Reshaping a minibinder against an ATP synthase assembly factor

The target is ATP synthase mitochondrial F1 complex assembly factor 1 from Pentapetalae, possibly a single domain of it: MKTKLYHLLEHRAADCRYFVIPVWKGSGYTTMFMQVQMPHILFTGLEDYKARGTQAAPYFTVSHYKEFAETKDLVLIRGDIVFVNKLTDSEAKWLLETAQSFYLNDTRYKLVERFNKKTSEFDFKDVLRALDMPVM

The starting design is a 67-residue minibinder: MRMFLLIANPDPDGDLEVDIFVSANHISIRIVKNGKVLEISKSSEEGISPEEFDKVFEKVKEFLRSV

Predicted complex (target, then binder):
């Protein structure tokens, strides 16, 4: 990740710490609860988070490493899949890339802001439409 | 528990090339910077352990420090 993009993500994450992202499972989707605690991102099953709050174990964790940010314009990103029966490698990669798109794309970030700051106006169908997923 | 490494290529006008494929049973990493190449290819029928992922990640960091 370029250092400028990491700084934008870090700045936006400090302002908007939470989001929800659907992961397609073929016959439907399961929703991940995203907690952004830079340099870390935690992805937890939404139903698990509703049941256990901060005690819910994340399914997938992302860590950012800034050692080369100043010298090489490079932030290393490592993902760790905690529950391999909950997320495949391709689903986790897609989930990370999708989360980045919501925080770094100005149009998509409006949905993140609405979720965090105007939650009563947030409609999950807007997320499904942004991802070209079936709207039920 | 499975682990994977994701490195986003940050430099469209630099000389940094990154090609990474990581799964439960396979690691393929190619990084090119300043004409120097890191290549790592590992396969395991039993699955790649967290310790092996950690060693690979440290090798990536060591390479980047050297270039």
């Amino acid at each position: 990740m370029k250092t400028k993009l990491y700084h934008l993500l870090e700045h936006r994450a400090a302002d908007c710490r939470y989001f929800v992202i659907p992961v397609w499972k073929g016959s439907g989707y399961t929703t991940m609860f995203m907690q952004v605690q830079m340099p870390h991102i935690l992805f937890t099953g939404l139903e698990d988070y509703k049941a256990r709050g901060t005690q819910a174990a994340p399914y997938f964790t992302v860590s950012h490493y800034k050692e080369f940010a100043e010298t090489k314009d490079l932030v290393l990103i490592r993902g760790d899949i905690v529950f391999v029966n909950k997320l495949t490698d391709s689903e986790a990669k897609w989930l990370l890339e999708t989360a980045q798109s919501f925080y770094l794309n100005d149009t998509r970030y409006k949905l993140v802001e609405r979720f965090n700051k105007k939650t009563s106006e947030f409609d999950f169908k807007d997320v499904l439409r942004a991802l070209d997923m079936p709207v039920m | 528990m499975r682990m994977f490494l994701l490195i986003a290529n940050p430099d469209p006008d630099g000389d940094l090339e990154v090609d990474i494929f990581v799964s439960a049973n396979h690691i393929s990493i190619r990084i090119v910077k300043n004409g120097k190449v890191l290549e790592i290819s590992k396969s395991s029928e039993e699955g790649i352990s967290p310790e092996e992922f950690d060693k690979v990640f440290e090798k990536v960091k060591e390479f980047l420090r050297s270039v």

The site centers on a target strand running from Leu76 to Ile81. Around it lie the target's Phe60, Ala92, Lys93 and Leu96, the charged Arg78 and Asp89, and a hydrophobic patch made of Tyr65, Phe68, Leu74 and Leu76. The starting binder pairs with that strand through backbone hydrogen bonds from its Arg2, Phe4 and Leu6 to the target's Ile81, Gly79 and Ile77, respectively. Its helix lays Phe57, Lys61 and Leu64 against the patch.

All structures and outcomes here are computed predictions, not assay measurements. Each candidate makes one mutation in the binder and is compared with the baseline, the best design up to that point.

1. Incorporating Leu6Ile is predicted to leave affinity about the same. Both residues form a backbone hydrogen bond with the target's Ile77, and isoleucine adds packing against the target's Leu96. Elsewhere, the binder's Phe53 settles against the target's Arg78. These extra contacts bring no clear advantage, so the starting design remains the baseline.

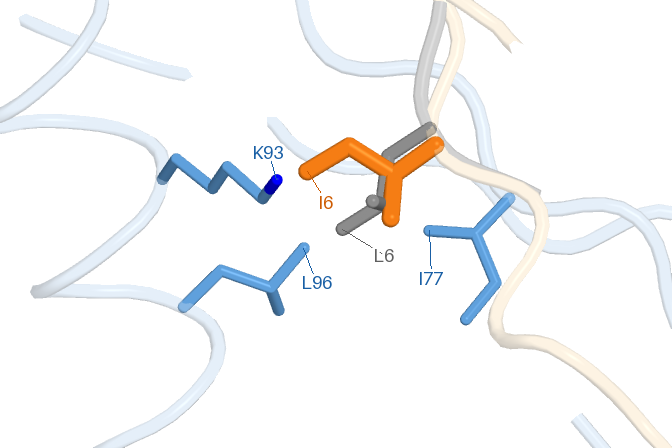
Leu6Ile beside the target's Ile77, Lys93 and Leu96, with the old side chain in gray, the new one in orange and target residues in blue. Here and below, any dashes link polar atoms that lie close in one sampled model; the discussion ignores those that don't recur across predictions.

2. With Asp11Asn, the baseline is expected to be roughly matched as a binder. This loop aspartate only grazes the target's Lys2, and asparagine grazes Lys2 and Lys72. A few contacts appear elsewhere, including the binder's Asn9 against the target's Met1. The charge seems to matter little in this pose, and Asp11 stays.

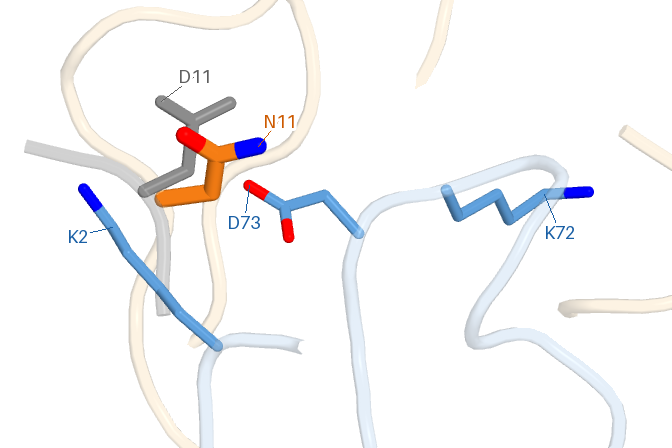
Asp11Asn near the target's Lys2, Lys72 and Asp73.

3. For the Met3Ile variant, predicted binding persists essentially unchanged. Methionine brushes the target strand from Arg78 to Ile81, while isoleucine packs against Arg78. The binder's Leu16 also loses its contact with the target's Leu74. One hydrophobic side chain appears to serve about as well as the other, and the mutation is not kept.

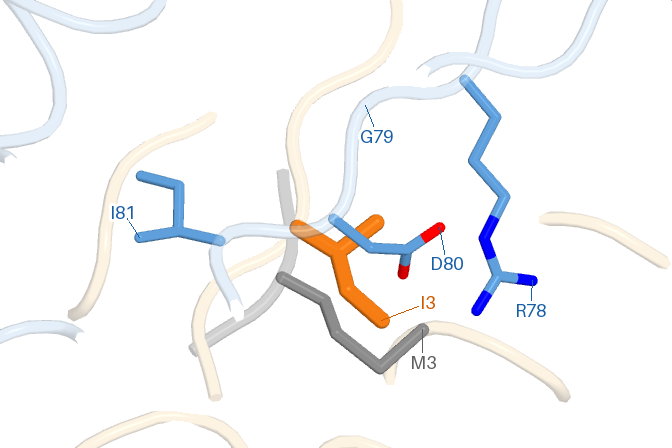
Met3Ile alongside the target's Arg78, Gly79, Asp80 and Ile81.

4. In our computational screen, Phe57Ile is predicted to strengthen binding. The helix phenylalanine rests on the target's Tyr65, Leu76 and Arg78; isoleucine keeps Tyr65 and Arg78 but gives up Leu76. The larger change is that the pose shifts. The binder's Met3 now makes a backbone hydrogen bond with the target's Ile81 and packs on Val84, its Arg2 meets the target's Val82, and its Leu6 loses the bond to Ile77. This looks like the strand pairing sliding by one residue, which would turn different side chains toward the target. The smaller side chain may allow a better overall fit, and Phe57Ile becomes the baseline.

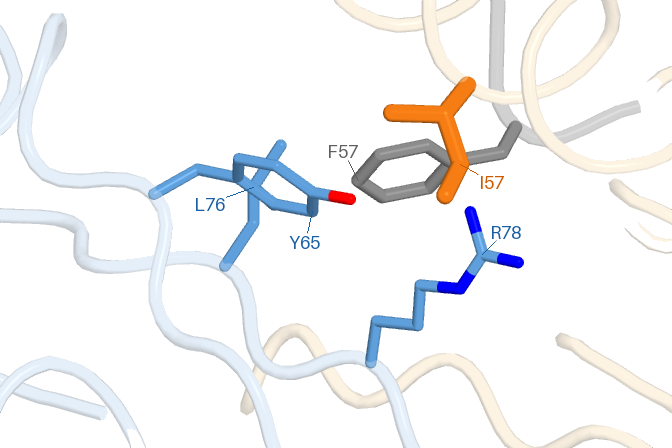
Phe57Ile with the target's Tyr65, Leu76 and Arg78.

5. The modelled interaction of the Ile57Pro variant loses a great deal of strength against the baseline. Proline gives up the packing on the target's Tyr65 and scarcely reaches Arg78. The binder's Arg2 and Met3 lose contacts too. Proline cannot donate a backbone hydrogen bond and tends to distort helices, which may explain why the damage spreads. Ile57 stays.

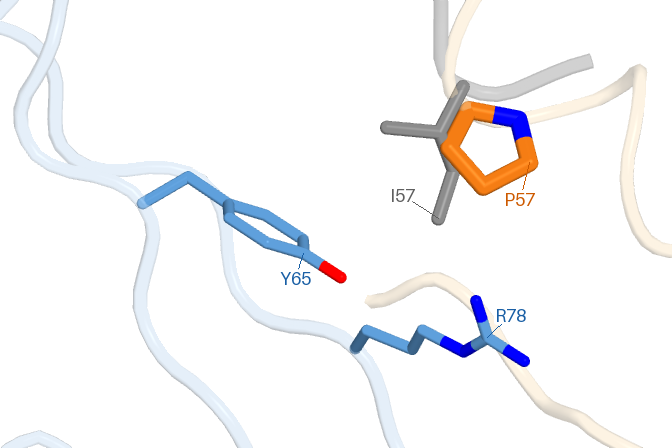
Ile57Pro next to the target's Tyr65 and Arg78.

6. Incorporating Pro10Asp is predicted to boost affinity. The loop proline has no consistent contact with the target, and aspartate only skims the target's Lys2, while the binder's Arg2 loses its packing on the target's Val82. These contacts do not explain the gain, though a more flexible loop or a negative charge near Lys2 might contribute. The baseline now carries Phe57Ile and Pro10Asp.

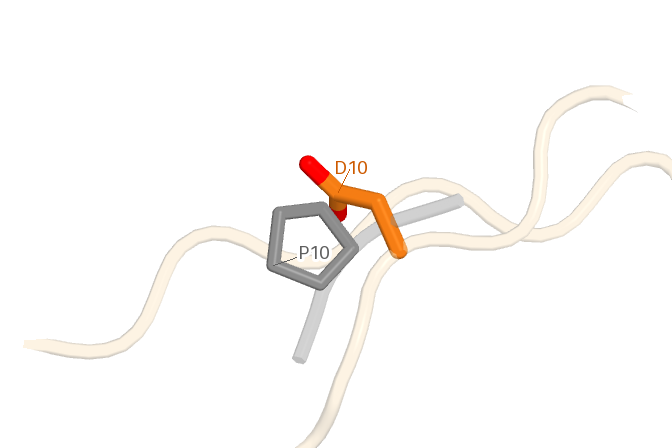
Pro10Asp, with no target residue close enough to be drawn.

7. If Asp54Lys goes ahead, the computed binding roughly equals the baseline's. The helix aspartate forms a salt bridge with the target's Arg78, whereas lysine makes only glancing contact. Reversing the charge beside an arginine might look costly, but the result suggests that this bridge contributes little. Asp54 is retained.

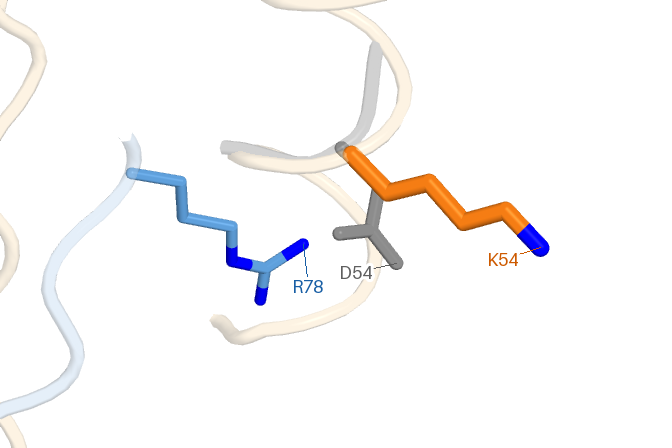
Asp54Lys beside the target's Arg78.

8. For the Leu5Phe variant, modelled binding deteriorates. In the shifted pose, Leu5 holds the backbone hydrogen bond to the target's Gly79 and sits in a pocket formed by Phe60, Ala92 and Lys93. Phenylalanine keeps the bond and packs on Phe60, Gly79 and Lys93, but loses Ala92. The flat, larger ring probably fits this pocket less well than leucine, which stays.

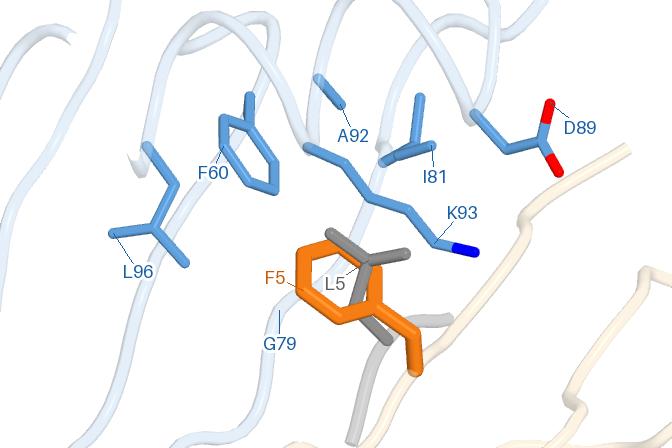
Leu5Phe among the target's Phe60, Gly79, Ala92 and Lys93.

9. The calculations predict that Ile7Thr weakens binding sharply. Ile7 now supplies the backbone hydrogen bond to the target's Ile77. Threonine loses it and lies only loosely against the target's Val75 and Leu76. The two side chains branch alike, but threonine is smaller and polar, so hydrophobic bulk may be what holds this end of the strand in place. The mutation is dropped.

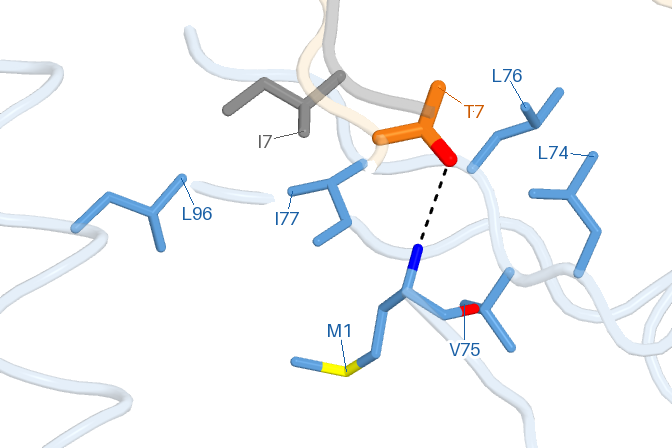
Ile7Thr near the target's Val75, Leu76 and Ile77.

10. The Leu5His variant is expected to form a far weaker interaction than the baseline. Histidine preserves the backbone bond to the target's Gly79, but trades Phe60, Ala92 and Lys93 for packing on Ile81 and Asp89, plus a hydrogen bond to Asp89. That polar contact apparently cannot make up for leaving the hydrophobic pocket. Leucine is kept.

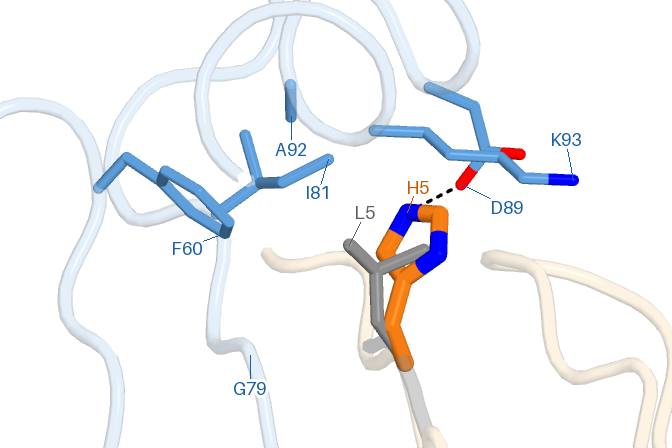
Leu5His with the target's Phe60, Ile81, Asp89 and Ala92.

11. Incorporating Phe4Val is predicted to reduce affinity greatly. In the current pose, the phenylalanine packs against the target's Asp80. Valine loses that contact and only brushes Arg78 and Gly79. Although valine suits strands well, it is probably too short to cover the surface that the ring reaches. Phe4 remains.

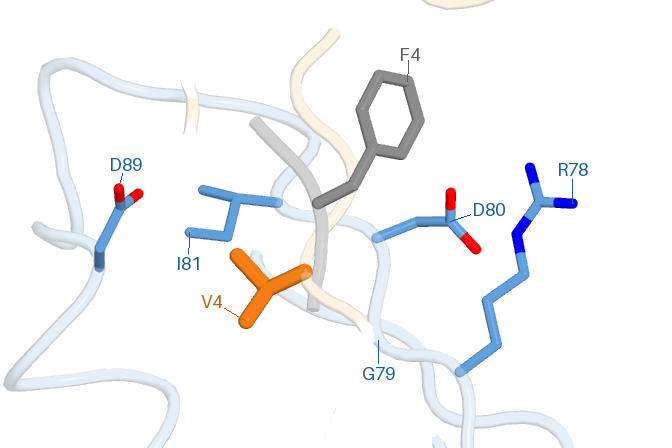
Phe4Val alongside the target's Arg78, Gly79 and Asp80.

12. With Leu6Asn, the baseline is predicted to be the better binder. Since the shift, Leu6 makes only slight contact with the target's Ile77. Asparagine restores a backbone hydrogen bond there, and the binder's Val67 gains one to the target's Lys72. The added bonds do not account for a decline; perhaps leucine helps to support the binder's own strand. It stays in place.

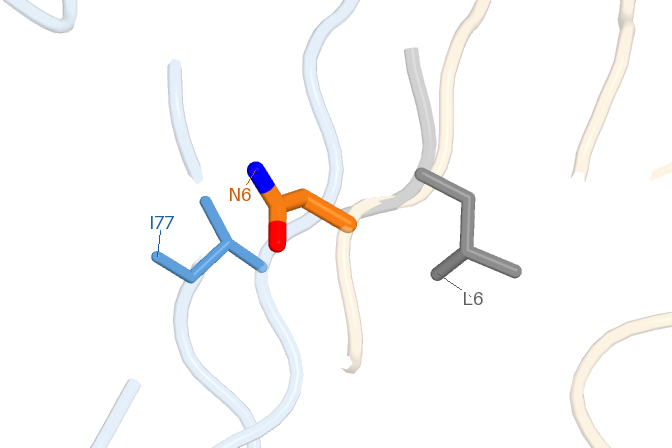
Leu6Asn next to the target's Ile77.

13. For the Asp54Met variant, computed binding deteriorates severely. The salt bridge to the target's Arg78 disappears, methionine merely grazes Tyr65 and Arg78, and the binder's Val67 gains a backbone bond to the target's Lys72. Lysine also removes the bridge without this penalty, so its loss is not a sufficient explanation. The contacts leave the cause open, and Asp54 is kept.

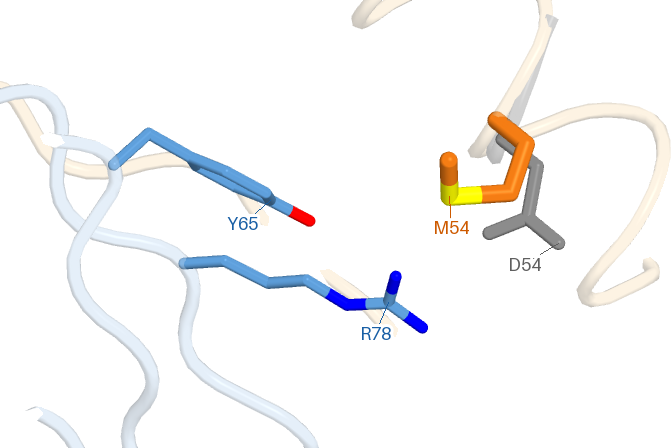
Asp54Met near the target's Tyr65 and Arg78.

14. In the screen, Leu5Val is predicted to weaken binding by a wide margin. Valine keeps the backbone bond to the target's Gly79 but no longer packs on Phe60, Ala92 or Lys93. Together with phenylalanine and histidine, this suggests that the pocket needs both hydrophobicity and the reach and shape of leucine. The baseline is unchanged.

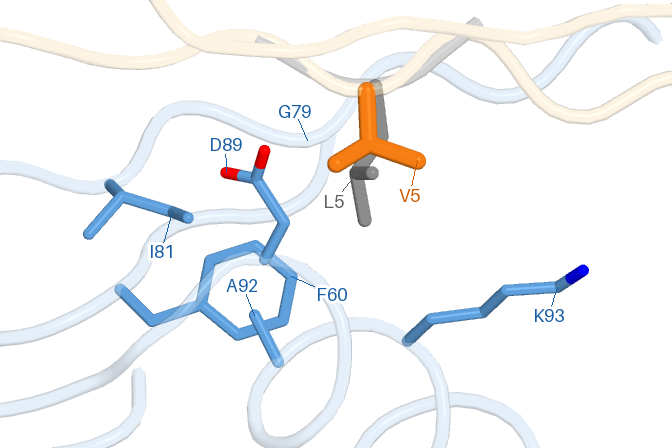
Leu5Val with the target's Phe60, Gly79, Ala92 and Lys93.

15. The modelled interaction of the Asp54Gly variant keeps about the strength of the baseline. Glycine has no side chain to pair with the target's Arg78, and the binder's Leu16 loses its packing on the target's Leu74. The bridge again looks dispensable, which points to something particular about methionine at this position. With no gain on offer, aspartate stays.

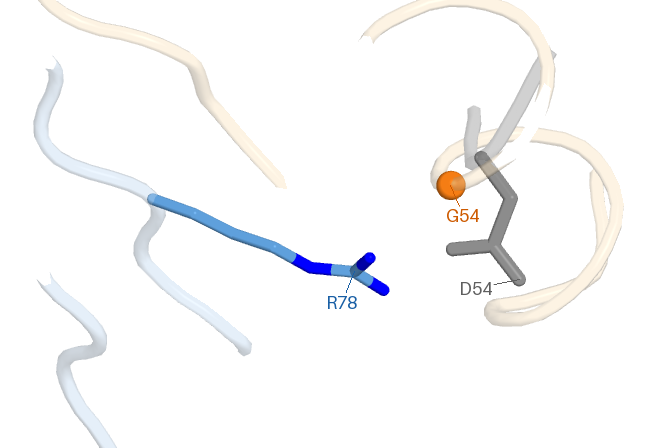
Asp54Gly beside the target's Arg78.

16. Incorporating Leu6Ala is expected to cut affinity heavily. Like asparagine, alanine replaces leucine's faint contact with a backbone hydrogen bond to the target's Ile77. The binder's Arg2 and Val67 also gain contacts, with the target's Asp89 and Lys72. Isoleucine is tolerated here in the original pose while both smaller residues lose in this one, so a large hydrophobic side chain may be needed to steady the binder itself. Leu6 is retained.

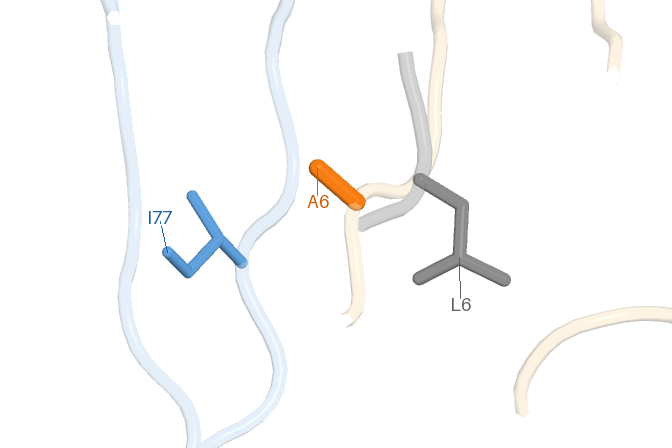
Leu6Ala next to the target's Ile77.

17. If Met3Asn goes ahead, the baseline is predicted to be outperformed. Asparagine keeps methionine's backbone bond to the target's Ile81 and its packing on Ile81, Val84 and Asp89, and adds a hydrogen bond to Asp89. Nearby, the binder's Leu5 gains the target's Ile81 and its Arg2 regains Val82. Farther off, the binder's Arg65 packs on the target's Glu67, its Lys61 loses a salt bridge to that residue, and its Leu16 leaves the target's Leu74. The amide likely suits the acidic Asp89 better than methionine does, and here the polar bond comes without sacrificing the residue's packing. Met3Asn joins the baseline.

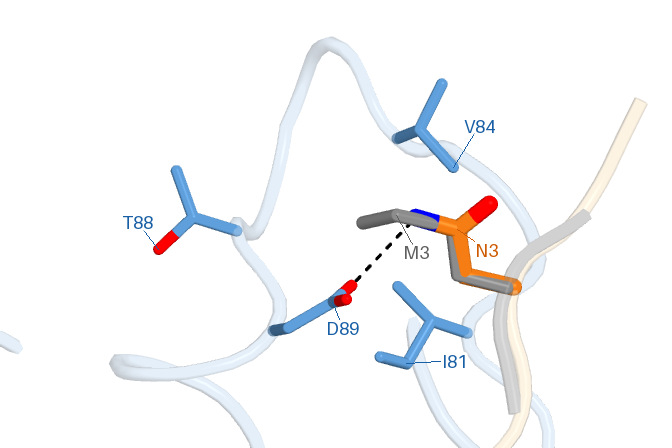
Met3Asn among the target's Ile81, Val84, Thr88 and Asp89.

18. For the Lys61Val variant, predicted binding falls steeply. Lysine lies across the target's Tyr65 and Phe68, while valine reaches only Phe68, and the binder's Leu5 loses its contact with the target's Ile81. Lysine's long carbon chain probably serves as a packing surface that the shorter valine, also a poorer helix former, cannot replace. Lys61 stays.

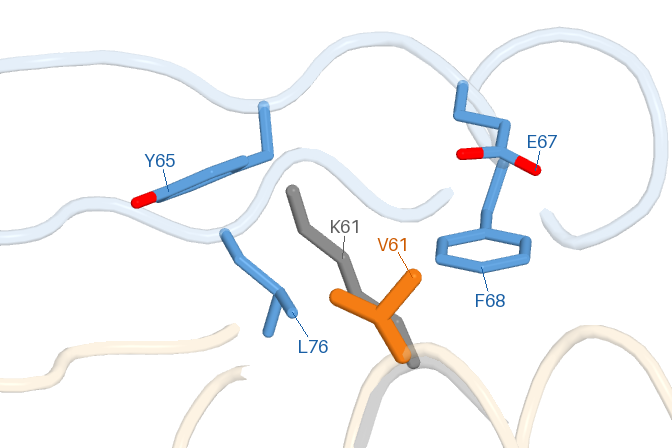
Lys61Val with the target's Tyr65, Glu67, Phe68 and Leu76.

The best design overall combines Met3Asn, Pro10Asp and Phe57Ile. It is predicted to bind far better than the starting design, with a confidently modelled interface.

Its sequence is: MRNFLLIANDDPDGDLEVDIFVSANHISIRIVKNGKVLEISKSSEEGISPEEFDKVIEKVKEFLRSV

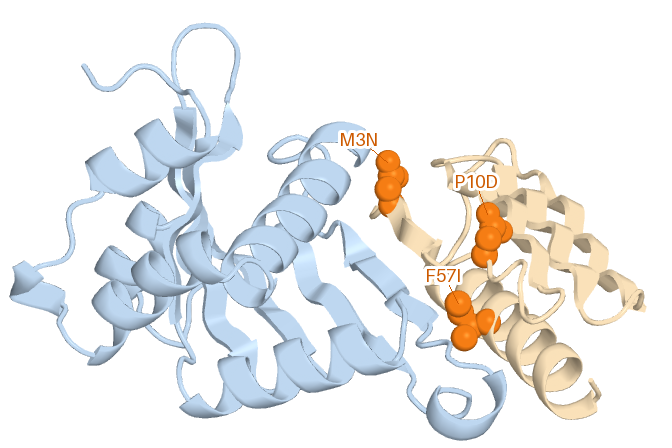
The final complex, with the target in pale blue, the binder in pale orange and the side chains that differ from the start as orange spheres.

For this target, the predictions favor a binder strand whose positions 3, 5 and 7 pair with the backbone of the target's Ile81, Gly79 and Ile77. Position 3 does best with asparagine, which hydrogen bonds to the target's Asp89. Position 5 wants leucine in the pocket by the target's Phe60, Ala92 and Lys93; aromatic, polar and shorter replacements all fare worse. Phenylalanine at 4 and large hydrophobic residues at 6 and 7 are favored over smaller or polar ones.

On the binder's helix, the predictions favor isoleucine at 57 against the target's Tyr65, and the long lysine at 61 across Tyr65 and Phe68. The binder's Leu64 covers the target's Phe68, Leu74 and Leu76, though no candidate tests it. The salt bridge from position 54 to the target's Arg78 appears optional, and aspartate beats proline at loop position 10 for reasons that remain unclear. The predictions argue against proline at 57, methionine at 54, valine at 61, and trading a well-fitted hydrophobic side chain for an extra hydrogen bond.